# Refining a nanobody against an ACB domain-containing protein

The target is an ACB domain-containing protein from Protostomia, possibly a single domain of it: MSTLDEQFLEYSEKVKHLKCRPGDDDLLELYGLFKQANEGDISEPAPFFIEFKAKAKWNAWNGRKGMSKEDAKKQYIEAATKCIEKYGMA

The starting binder is a nanobody (VHH): ELQLVESGGGLVQAGGSLTVSCAASGFGIILQDLHWSRQAPGKERELVATIEYDGDIYYADTVKGRFTISRDNAKNTLYLQMNSLKPEDTAMYYCARRDFFEPSKLYWGQGTQVTVSG

Folding the sequences together gives this model.
């Protein structure tokens, strides 16, 4: 397991212990980067839902199509660092 | 170890009230969608109530107006207040969680028995 992988896992866990719930844009950024880092390009079709939450998550992941897993991990750590500073740890 | 542990079940008379709780350990619930489901003998497990990470709440029609789901993020605990209980509410009650980042994975507790007599 690389140092980048270790940091990614560390920050993924930290985000679950933020003091306050992050705003929707911050959460969607983290979600898209998380899915790209772990699974690569989205392979699921766009949901047929009228549910905005499912569509927003799909869009956040799909918007990162083509990003390498390594770059997604780096960007996730950066976004998580900003969230920790903004919202605080519990 | 990540755990969900239900408690507070028991025997109660029809028309009575009961609160069941679900304590989470090993993770924070702030980014979890949380659910109560129930399974009566010989029946399929059915969704009873949901409280999503952002506070949105859903109830099954069979419990709407009688049951209240709530969460206390500081205590890492999910609650179900059950009022005006009926014999048909008799079931094993399970809490479940779904992580914001892993929406395809659902994790269950062990359940707590609620028995409504009368």
């Amino acid at each position: 397991m690389s140092t980048l992988d270790e940091q990614f896992l560390e920050y993924s866990e930290k985000v679950k212990h933020l003091k306050c719930r992050p705003g929707d844009d911050d959460l969607l950024e983290l979600y898209g980067l998380f899915k790209q880092a772990n699974e690569g390009d989205i392979s699921e079709p766009a949901p047929f839902f009228i549910e905005f939450k499912a569509k927003a998550k799909w869009n956040a992941w799909n918007g990162r199509k083509g990003m390498s897993k390594e770059d997604a991990k780096k960007q996730y750590i950066e976004a998580a660092t900003k969230c920790i500073e903004k919202y605080g740890m519990a | 170890e990540l755990q969900l542990v239900e408690s507070g079940g028991g025997l109660v008379q029809a028309g009575g009230s009961l609160t069941v709780s679900c304590a989470a350990s090993g993770f924070g619930i702030i980014l979890q969608d949380l659910h109560w489901s129930r399974q009566a003998p010989g029946k399929e497990r059915e969704l009873v109530a949901t409280i999503e990470y952002d506070g949105d709440i859903y109830y099954a029609d069979t419990v709407k107006g009688r049951f209240t789901i709530s969460r206390d993020n500081a205590k890492n605990t999910l609650y179900l207040q059950m009022n005006s209980l009926k014999p048909e509410d008799t079931a094993m009650y399970y809490c479940a969680r779904r992580d914001f980042f892993e929406p395809s994975k659902l994790y269950w507790g062990q359940g707590t028995q609620v028995t409504v007599s009368g």

Numbering runs sequentially along each chain rather than following an antibody scheme. Every structure, gain and loss described here is computed, not measured.

The site is largely helical. The target's Val15, Leu27, Leu30, Tyr31 and Phe34 offer hydrophobic surface, accompanied by the basic Lys16, Arg21, Lys35, Lys53 and Lys57 and the acidic Glu39, Glu44 and Glu51. The nanobody engages it with all three binding loops: CDR1 through Ile30 and Leu31, CDR2 through Glu52, Tyr53, Asp54 and Asp56, and CDR3 through Asp99, Phe100, Phe101 and Glu102.

## Round 1

In CDR2, aspartate 54 and aspartate 56 both change to asparagine. Each aspartate forms a salt bridge with the target's Lys53.

Predicted affinity falls sharply, and the variant cannot be placed reliably on the target. Asparagine keeps the size of aspartate but lacks its charge, which suggests that the starting design depends on negative charge near Lys53.

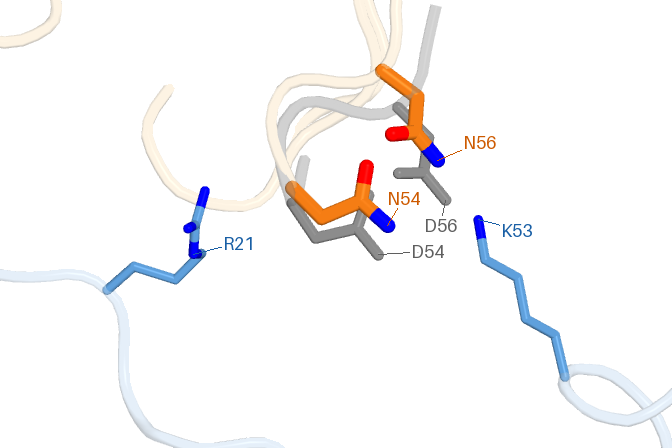
Aspartates 54 and 56 to asparagine, with old side chains in gray, new ones in orange, and target Arg21 and Lys53 in blue. Each close-up shows one of several predicted models, with close polar atoms joined by dashes; the discussion ignores those that don't recur across predictions.

## Round 2

Proline 103 to isoleucine alters a CDR3 residue that only grazes the target's Tyr31 and Lys57.

The variant is predicted to bind worse than the starting design, and its position is uncertain. A branched hydrophobic side chain may suit this partly polar spot poorly.

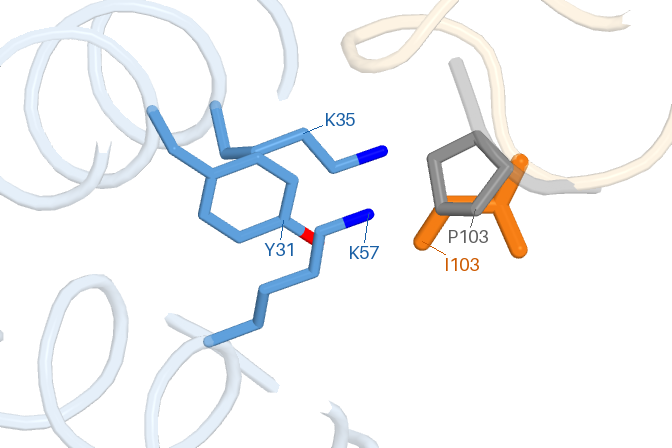
Proline 103 to isoleucine, near target Tyr31, Lys35 and Lys57.

## Round 3

Aspartate 56 to asparagine is paired with aspartate 99 to arginine. The old residues form salt bridges with the target's Lys53 and Lys16, respectively.

The pair is computed to be strongly unfavorable, and no dependable complex emerges. Two attractive charges disappear and arginine may repel Lys16, but these effects cannot be separated.

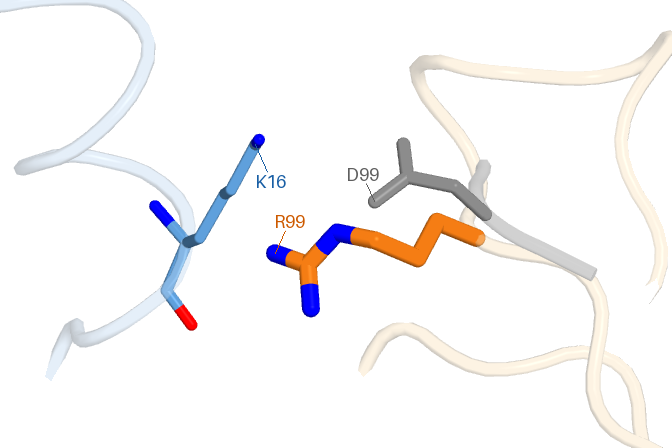
Aspartate 99 to arginine, beside target Lys16.

## Round 4

This round combines leucine 31 to phenylalanine, aspartates 54 and 56 to asparagine, and glutamate 102 to isoleucine. On the target, the leucine touches Val15 and Leu27, both aspartates pair with Lys53, and the glutamate rests against Phe34.

The set is predicted to impair binding severely, leaving no clear binding mode. It includes the substitutions of round 1, which could be enough to explain the loss.

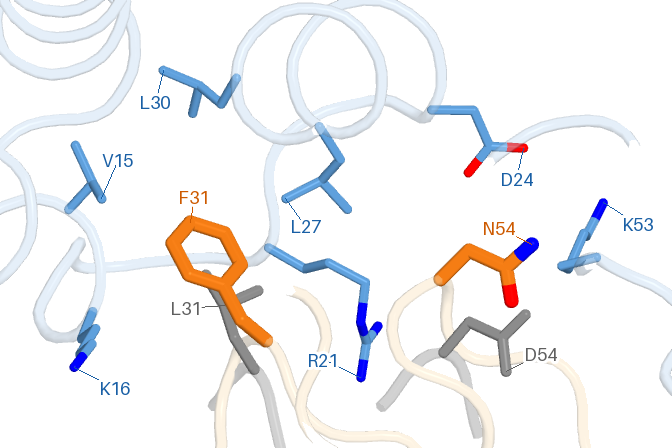
Leucine 31 to phenylalanine and aspartate 54 to asparagine, with target residues including Val15, Leu27 and Lys53.

## Round 5

The substitutions are glycine 28 to asparagine, leucine 31 to phenylalanine, aspartate 56 to asparagine and glutamate 102 to aspartate. The glycine brushes the target's Lys16 and His17, while the others contact its Val15 and Leu27, Lys53, and Phe34, respectively.

Predicted affinity drops steeply, with no trustworthy structure to inspect. Crowding in CDR1, lost charge in CDR2 and shorter reach in CDR3 are all possible causes.

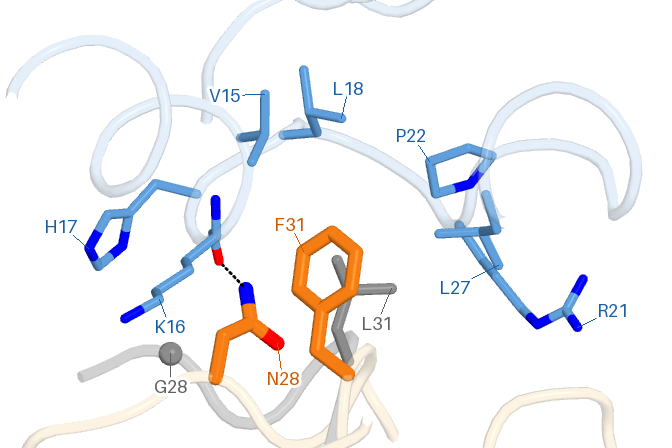
Leucine 31 to phenylalanine and glycine 28 to asparagine, with target residues including Val15, Lys16, His17 and Leu27.

## Round 6

Aspartate 99 to tryptophan replaces the CDR3 partner of the target's Lys16.

The modelled interface deteriorates. Trp99 lies against Lys16 and reaches the target's Phe34, but this packing apparently does not repay the lost salt bridge.

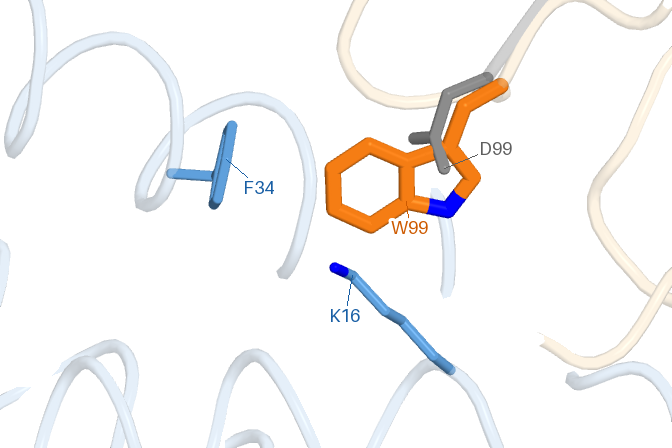
Aspartate 99 to tryptophan, with target Lys16 and Phe34.

## Round 7

Aspartate 54 to tryptophan replaces one of the CDR2 acids paired with the target's Lys53.

This variant is predicted to bind worse, so the starting sequence remains the best design so far. Trp54 contacts the target's Asp24 and Lys53, and the binder's Tyr53 gains a backbone hydrogen bond to target Arg21. In this setting, the charge seems worth more than the added contacts.

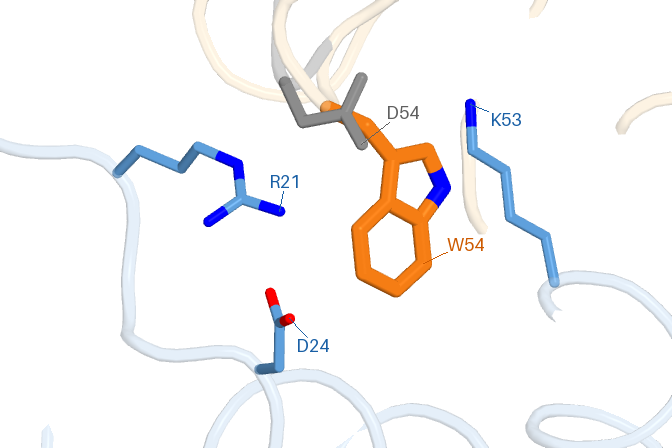
Aspartate 54 to tryptophan, among target Arg21, Asp24 and Lys53.

## Round 8

Isoleucine 30 to leucine in CDR1 accompanies proline 103 to aspartate in CDR3. The isoleucine sits against the target's Cys20 and Arg21, and the proline skims its Tyr31 and Lys57.

Predicted affinity rises greatly, and both substitutions are carried forward. The binder's Leu30 keeps the same neighbors, and its Glu52 gains packing against target Lys53. Asp103 packs against and hydrogen-bonds to the target's Tyr31 while forming salt bridges with Lys35 and Lys57. A carboxylate suits that combination of a hydroxyl and two amines, making it a plausible source of the gain, although neither substitution is tested alone.

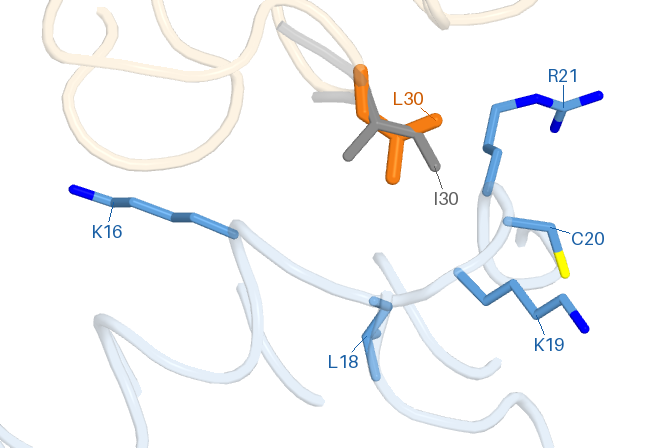
Isoleucine 30 to leucine, with target residues including Leu18, Cys20 and Arg21.

## Round 9

Leucine 30 changes to histidine, leucine 31 to valine, tyrosine 53 to phenylalanine and glutamate 102 to aspartate. Between them, the first three cover the target's Cys20, Arg21 and Leu27; the glutamate touches its Phe34.

Against the round 8 design, the combination is computed to be highly unfavorable and yields no credible placement. Disturbing several packing contacts together may be too costly, even when most changes look conservative.

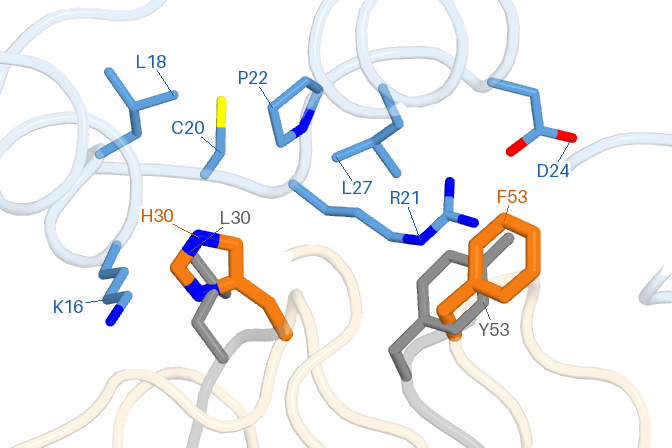
Tyrosine 53 to phenylalanine and leucine 30 to histidine, with target residues including Cys20, Arg21 and Leu27.

## Round 10

Tyrosine 53 to valine changes a CDR2 residue lying against the target's Arg21 and Leu27.

The substitution is predicted to impair binding. Val53 still touches Arg21 and adds a backbone hydrogen bond to it, but no longer reaches Leu27. The binder's Leu30 and Leu31 pick up target Leu18 and Val15, apparently too little to make up for the missing ring.

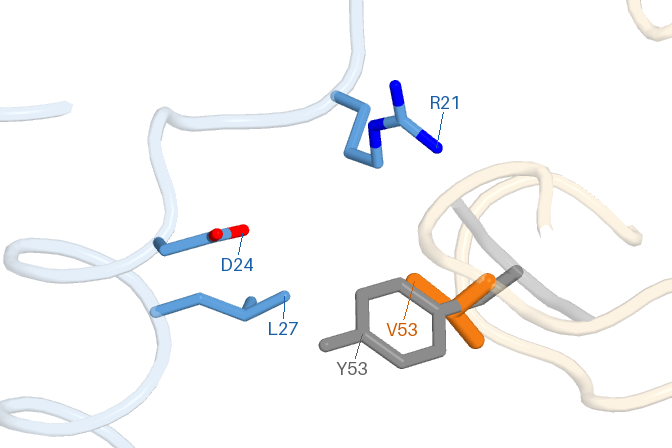
Tyrosine 53 to valine, near target Arg21, Asp24 and Leu27.

## Round 11

Glutamate 102 to glycine changes a CDR3 residue that leans on the target's Phe34.

The variant is predicted to bind far worse, and its orientation is unresolved. Glycine removes both packing surface and charge, and it may also loosen the loop that presents the binder's Phe100 and Phe101.

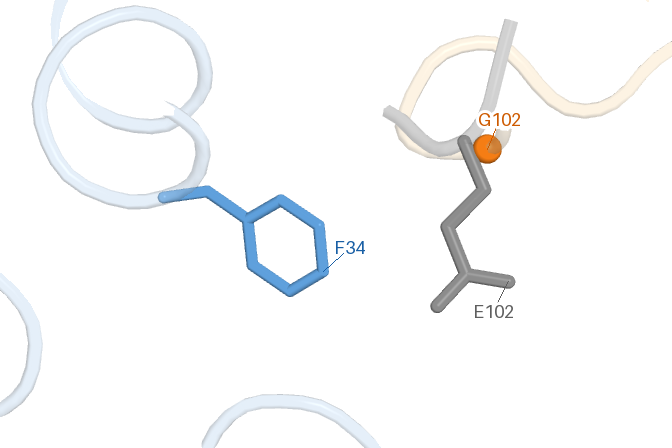
Glutamate 102 to glycine, beside target Phe34.

## Round 12

Tyrosine 53 changes to glutamate, aspartates 54 and 56 to asparagine, and serine 104 to arginine. The tyrosine touches the target's Arg21 and Leu27, the aspartates pair with its Lys53, and the CDR3 serine has no lasting contact.

The modelled interface improves on that of round 8, making this the best design so far. Glu53 forms salt bridges with target Arg21 and Lys53, while Asn54 only brushes them and Asn56 has no steady partner. Arg104 pairs with target Glu39 and Glu44, despite lying near the like-charged Lys35. The binder's Asp33 takes over from Glu52 in pairing with Lys53, and its Phe100 and Phe101 add contacts with target Lys53 and Leu27, respectively.

The asparagines that were costly in round 1 are probably tolerated because other acids now serve Lys53. No single substitution can be credited with the gain.

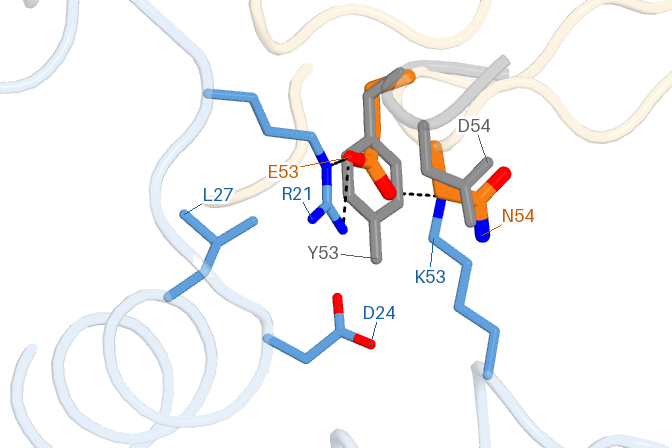
Tyrosine 53 to glutamate and aspartate 54 to asparagine, with target Arg21, Asp24, Leu27 and Lys53.

## Round 13

CDR1 receives leucine 30 to isoleucine and glutamine 32 to methionine. The leucine contacts the target's Cys20 and Arg21, whereas the glutamine has no persistent target contact.

Predicted affinity falls. Ile30 has the same partners and Met32 finds none, so the contacts do not explain the loss.

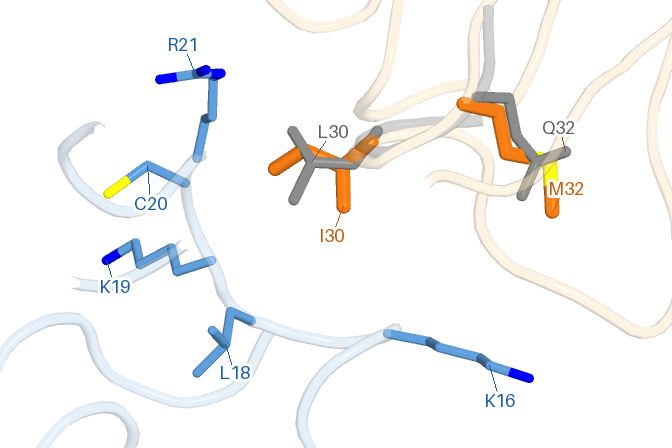
Leucine 30 to isoleucine and glutamine 32 to methionine, with target residues including Cys20 and Arg21.

## Round 14

Glutamates 52 and 53 both change to aspartate. The first makes only glancing contact with the target's Lys53, and the second bridges its Arg21 and Lys53.

The modelled interface deteriorates greatly. Yet Asp52 and Asp53 preserve those contacts, and the binder's Asn54 gains packing against Arg21. The contacts leave the result unexplained, though shorter side chains might strain the pairing.

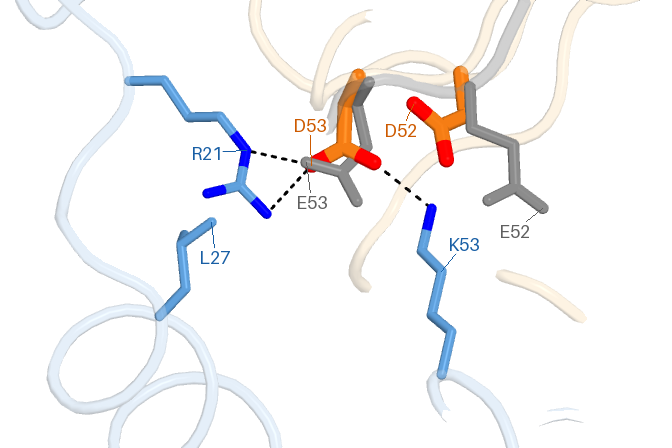
Glutamates 52 and 53 to aspartate, near target Arg21, Leu27 and Lys53.

## Round 15

Leucine 30 changes to valine, aspartate 33 to isoleucine, asparagine 54 to histidine and arginine 104 to lysine. On the target, the leucine touches Cys20 and Arg21, the aspartate pairs with Lys53, the asparagine grazes Arg21 and Lys53, and the arginine bridges Glu39 and Glu44.

This variant is predicted to bind much worse, and no reliable arrangement is found. Losing an acidic partner for Lys53 is one plausible cause among several.

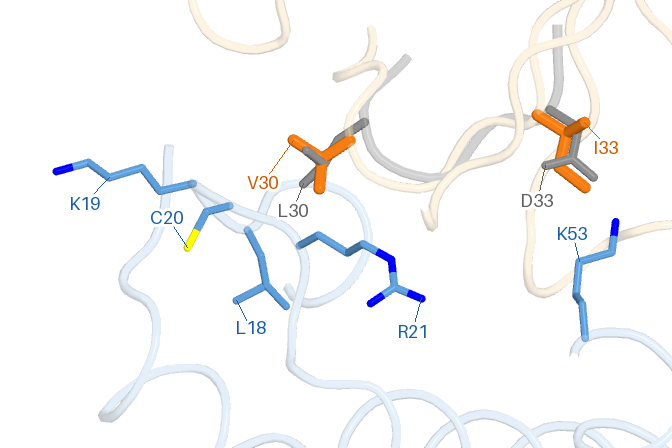
Leucine 30 to valine and aspartate 33 to isoleucine, with target residues including Cys20, Arg21 and Lys53.

## Round 16

Leucine 30 to aspartate and glutamate 52 to arginine join phenylalanine 100 to alanine and phenylalanine 101 to tryptophan. The leucine meets the target's Cys20 and Arg21, and the glutamate skims its Lys53. The two rings cover the hydrophobic patch around target Leu27 and Tyr31.

Predicted affinity falls far below that of the round 12 design, with no convincing complex. The changes probably disrupt the central aromatic packing while bringing positive charge toward Lys53.

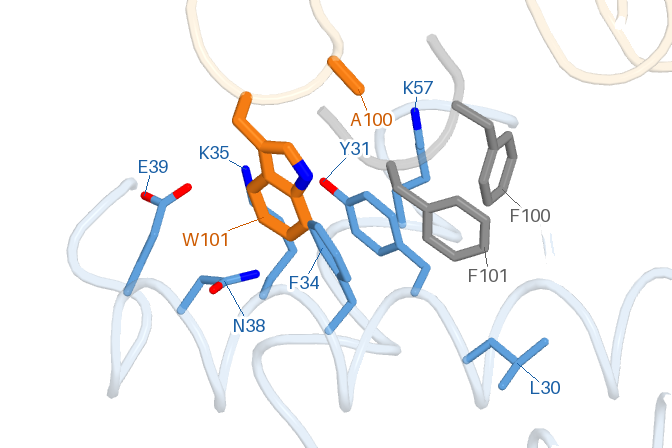
Phenylalanine 100 to alanine and phenylalanine 101 to tryptophan, overlaid on the earlier design's pose, with target residues including Tyr31, Phe34 and Lys57.

## Round 17

Glycine 28 to proline alters a CDR1 residue that now has no stable contact with the target.

The substitution is predicted to improve binding and is kept. Pro28 rests against the target's His17. Its ring supplies surface that glycine lacks and may also steady the loop.

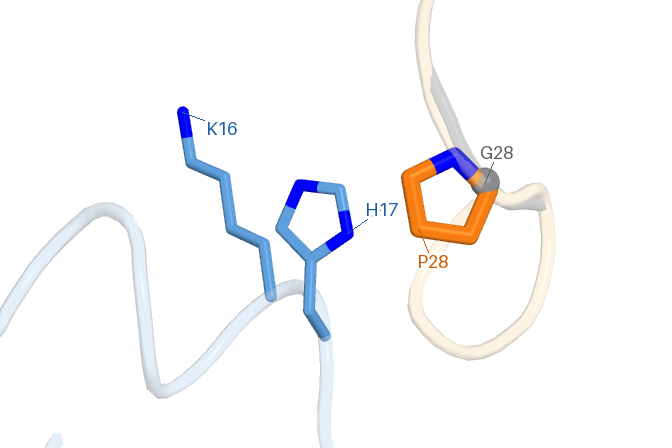
Glycine 28 to proline, beside target Lys16 and His17.

## Round 18

Leucine 31 changes to arginine, aspartate 33 to tyrosine, asparagine 54 to leucine and arginine 104 to tyrosine. On the target, the old leucine touches Val15 and Leu27, the aspartate pairs with Lys53, the asparagine brushes Arg21 and Lys53, and the old arginine bridges Glu39 and Glu44.

Relative to round 17, the set is computed to be very unfavorable, and its binding geometry is uncertain. Likely contributors are the removal of salt bridges and a new charge facing hydrophobic surface.

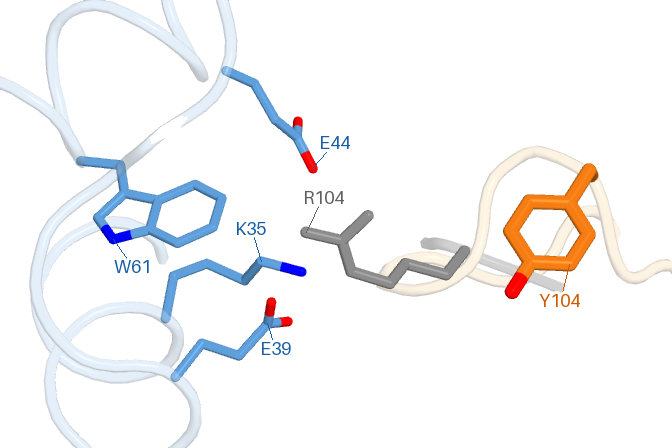
Arginine 104 to tyrosine, overlaid on the earlier design's pose, with target Lys35, Glu39, Glu44 and Trp61.

## What the target wants from a binder

The best design overall comes from round 17: ELQLVESGGGLVQAGGSLTVSCAASGFPILLQDLHWSRQAPGKERELVATIEENGNIYYADTVKGRFTISRDNAKNTLYLQMNSLKPEDTAMYYCARRDFFEDRKLYWGQGTQVTVSG

It carries Pro28, Leu30, Glu53, Asn54, Asn56, Asp103 and Arg104. It is predicted to bind far better than the starting nanobody, and its interface is modelled with confidence.

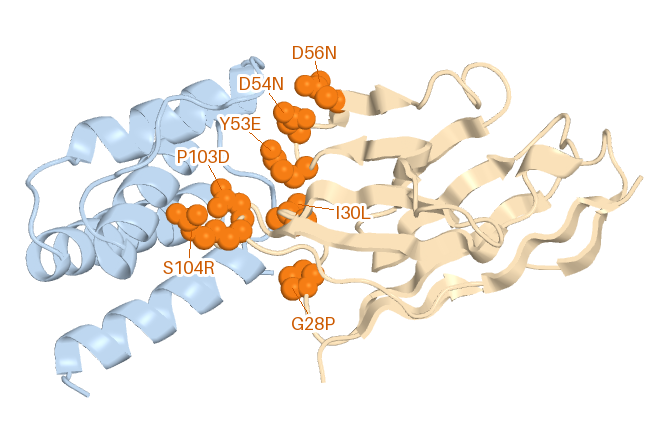
The final complex, with the target in pale blue, the binder in pale orange, and side chains that differ from the start as orange spheres.

The predictions favor a hydrophobic center surrounded by matched charges. The binder's Phe100 and Phe101, assisted by Leu31, cover the target's Val15, Leu27, Leu30, Tyr31 and Phe34, although none of the three is varied alone. In CDR1, nonpolar Pro28 and Leu30 fit against the target's His17, Cys20 and Arg21.

Around that center, the favored design presents acids to the target's bases: Asp33 to Lys53, Glu53 to Arg21 and Lys53, and Asp103 to Lys35 and Lys57. The binder's Glu102 lies against target Phe34 and, in the final model, also pairs with Lys16. Positive charge has a place at binder position 104, where arginine reaches target Glu39 and Glu44.

The predictions argue against removing acids near the target's Lys53 without supplying others, trading salt bridges for tryptophan bulk, shortening the binder's Glu52 and Glu53 together, or stripping the side chain from its Glu102.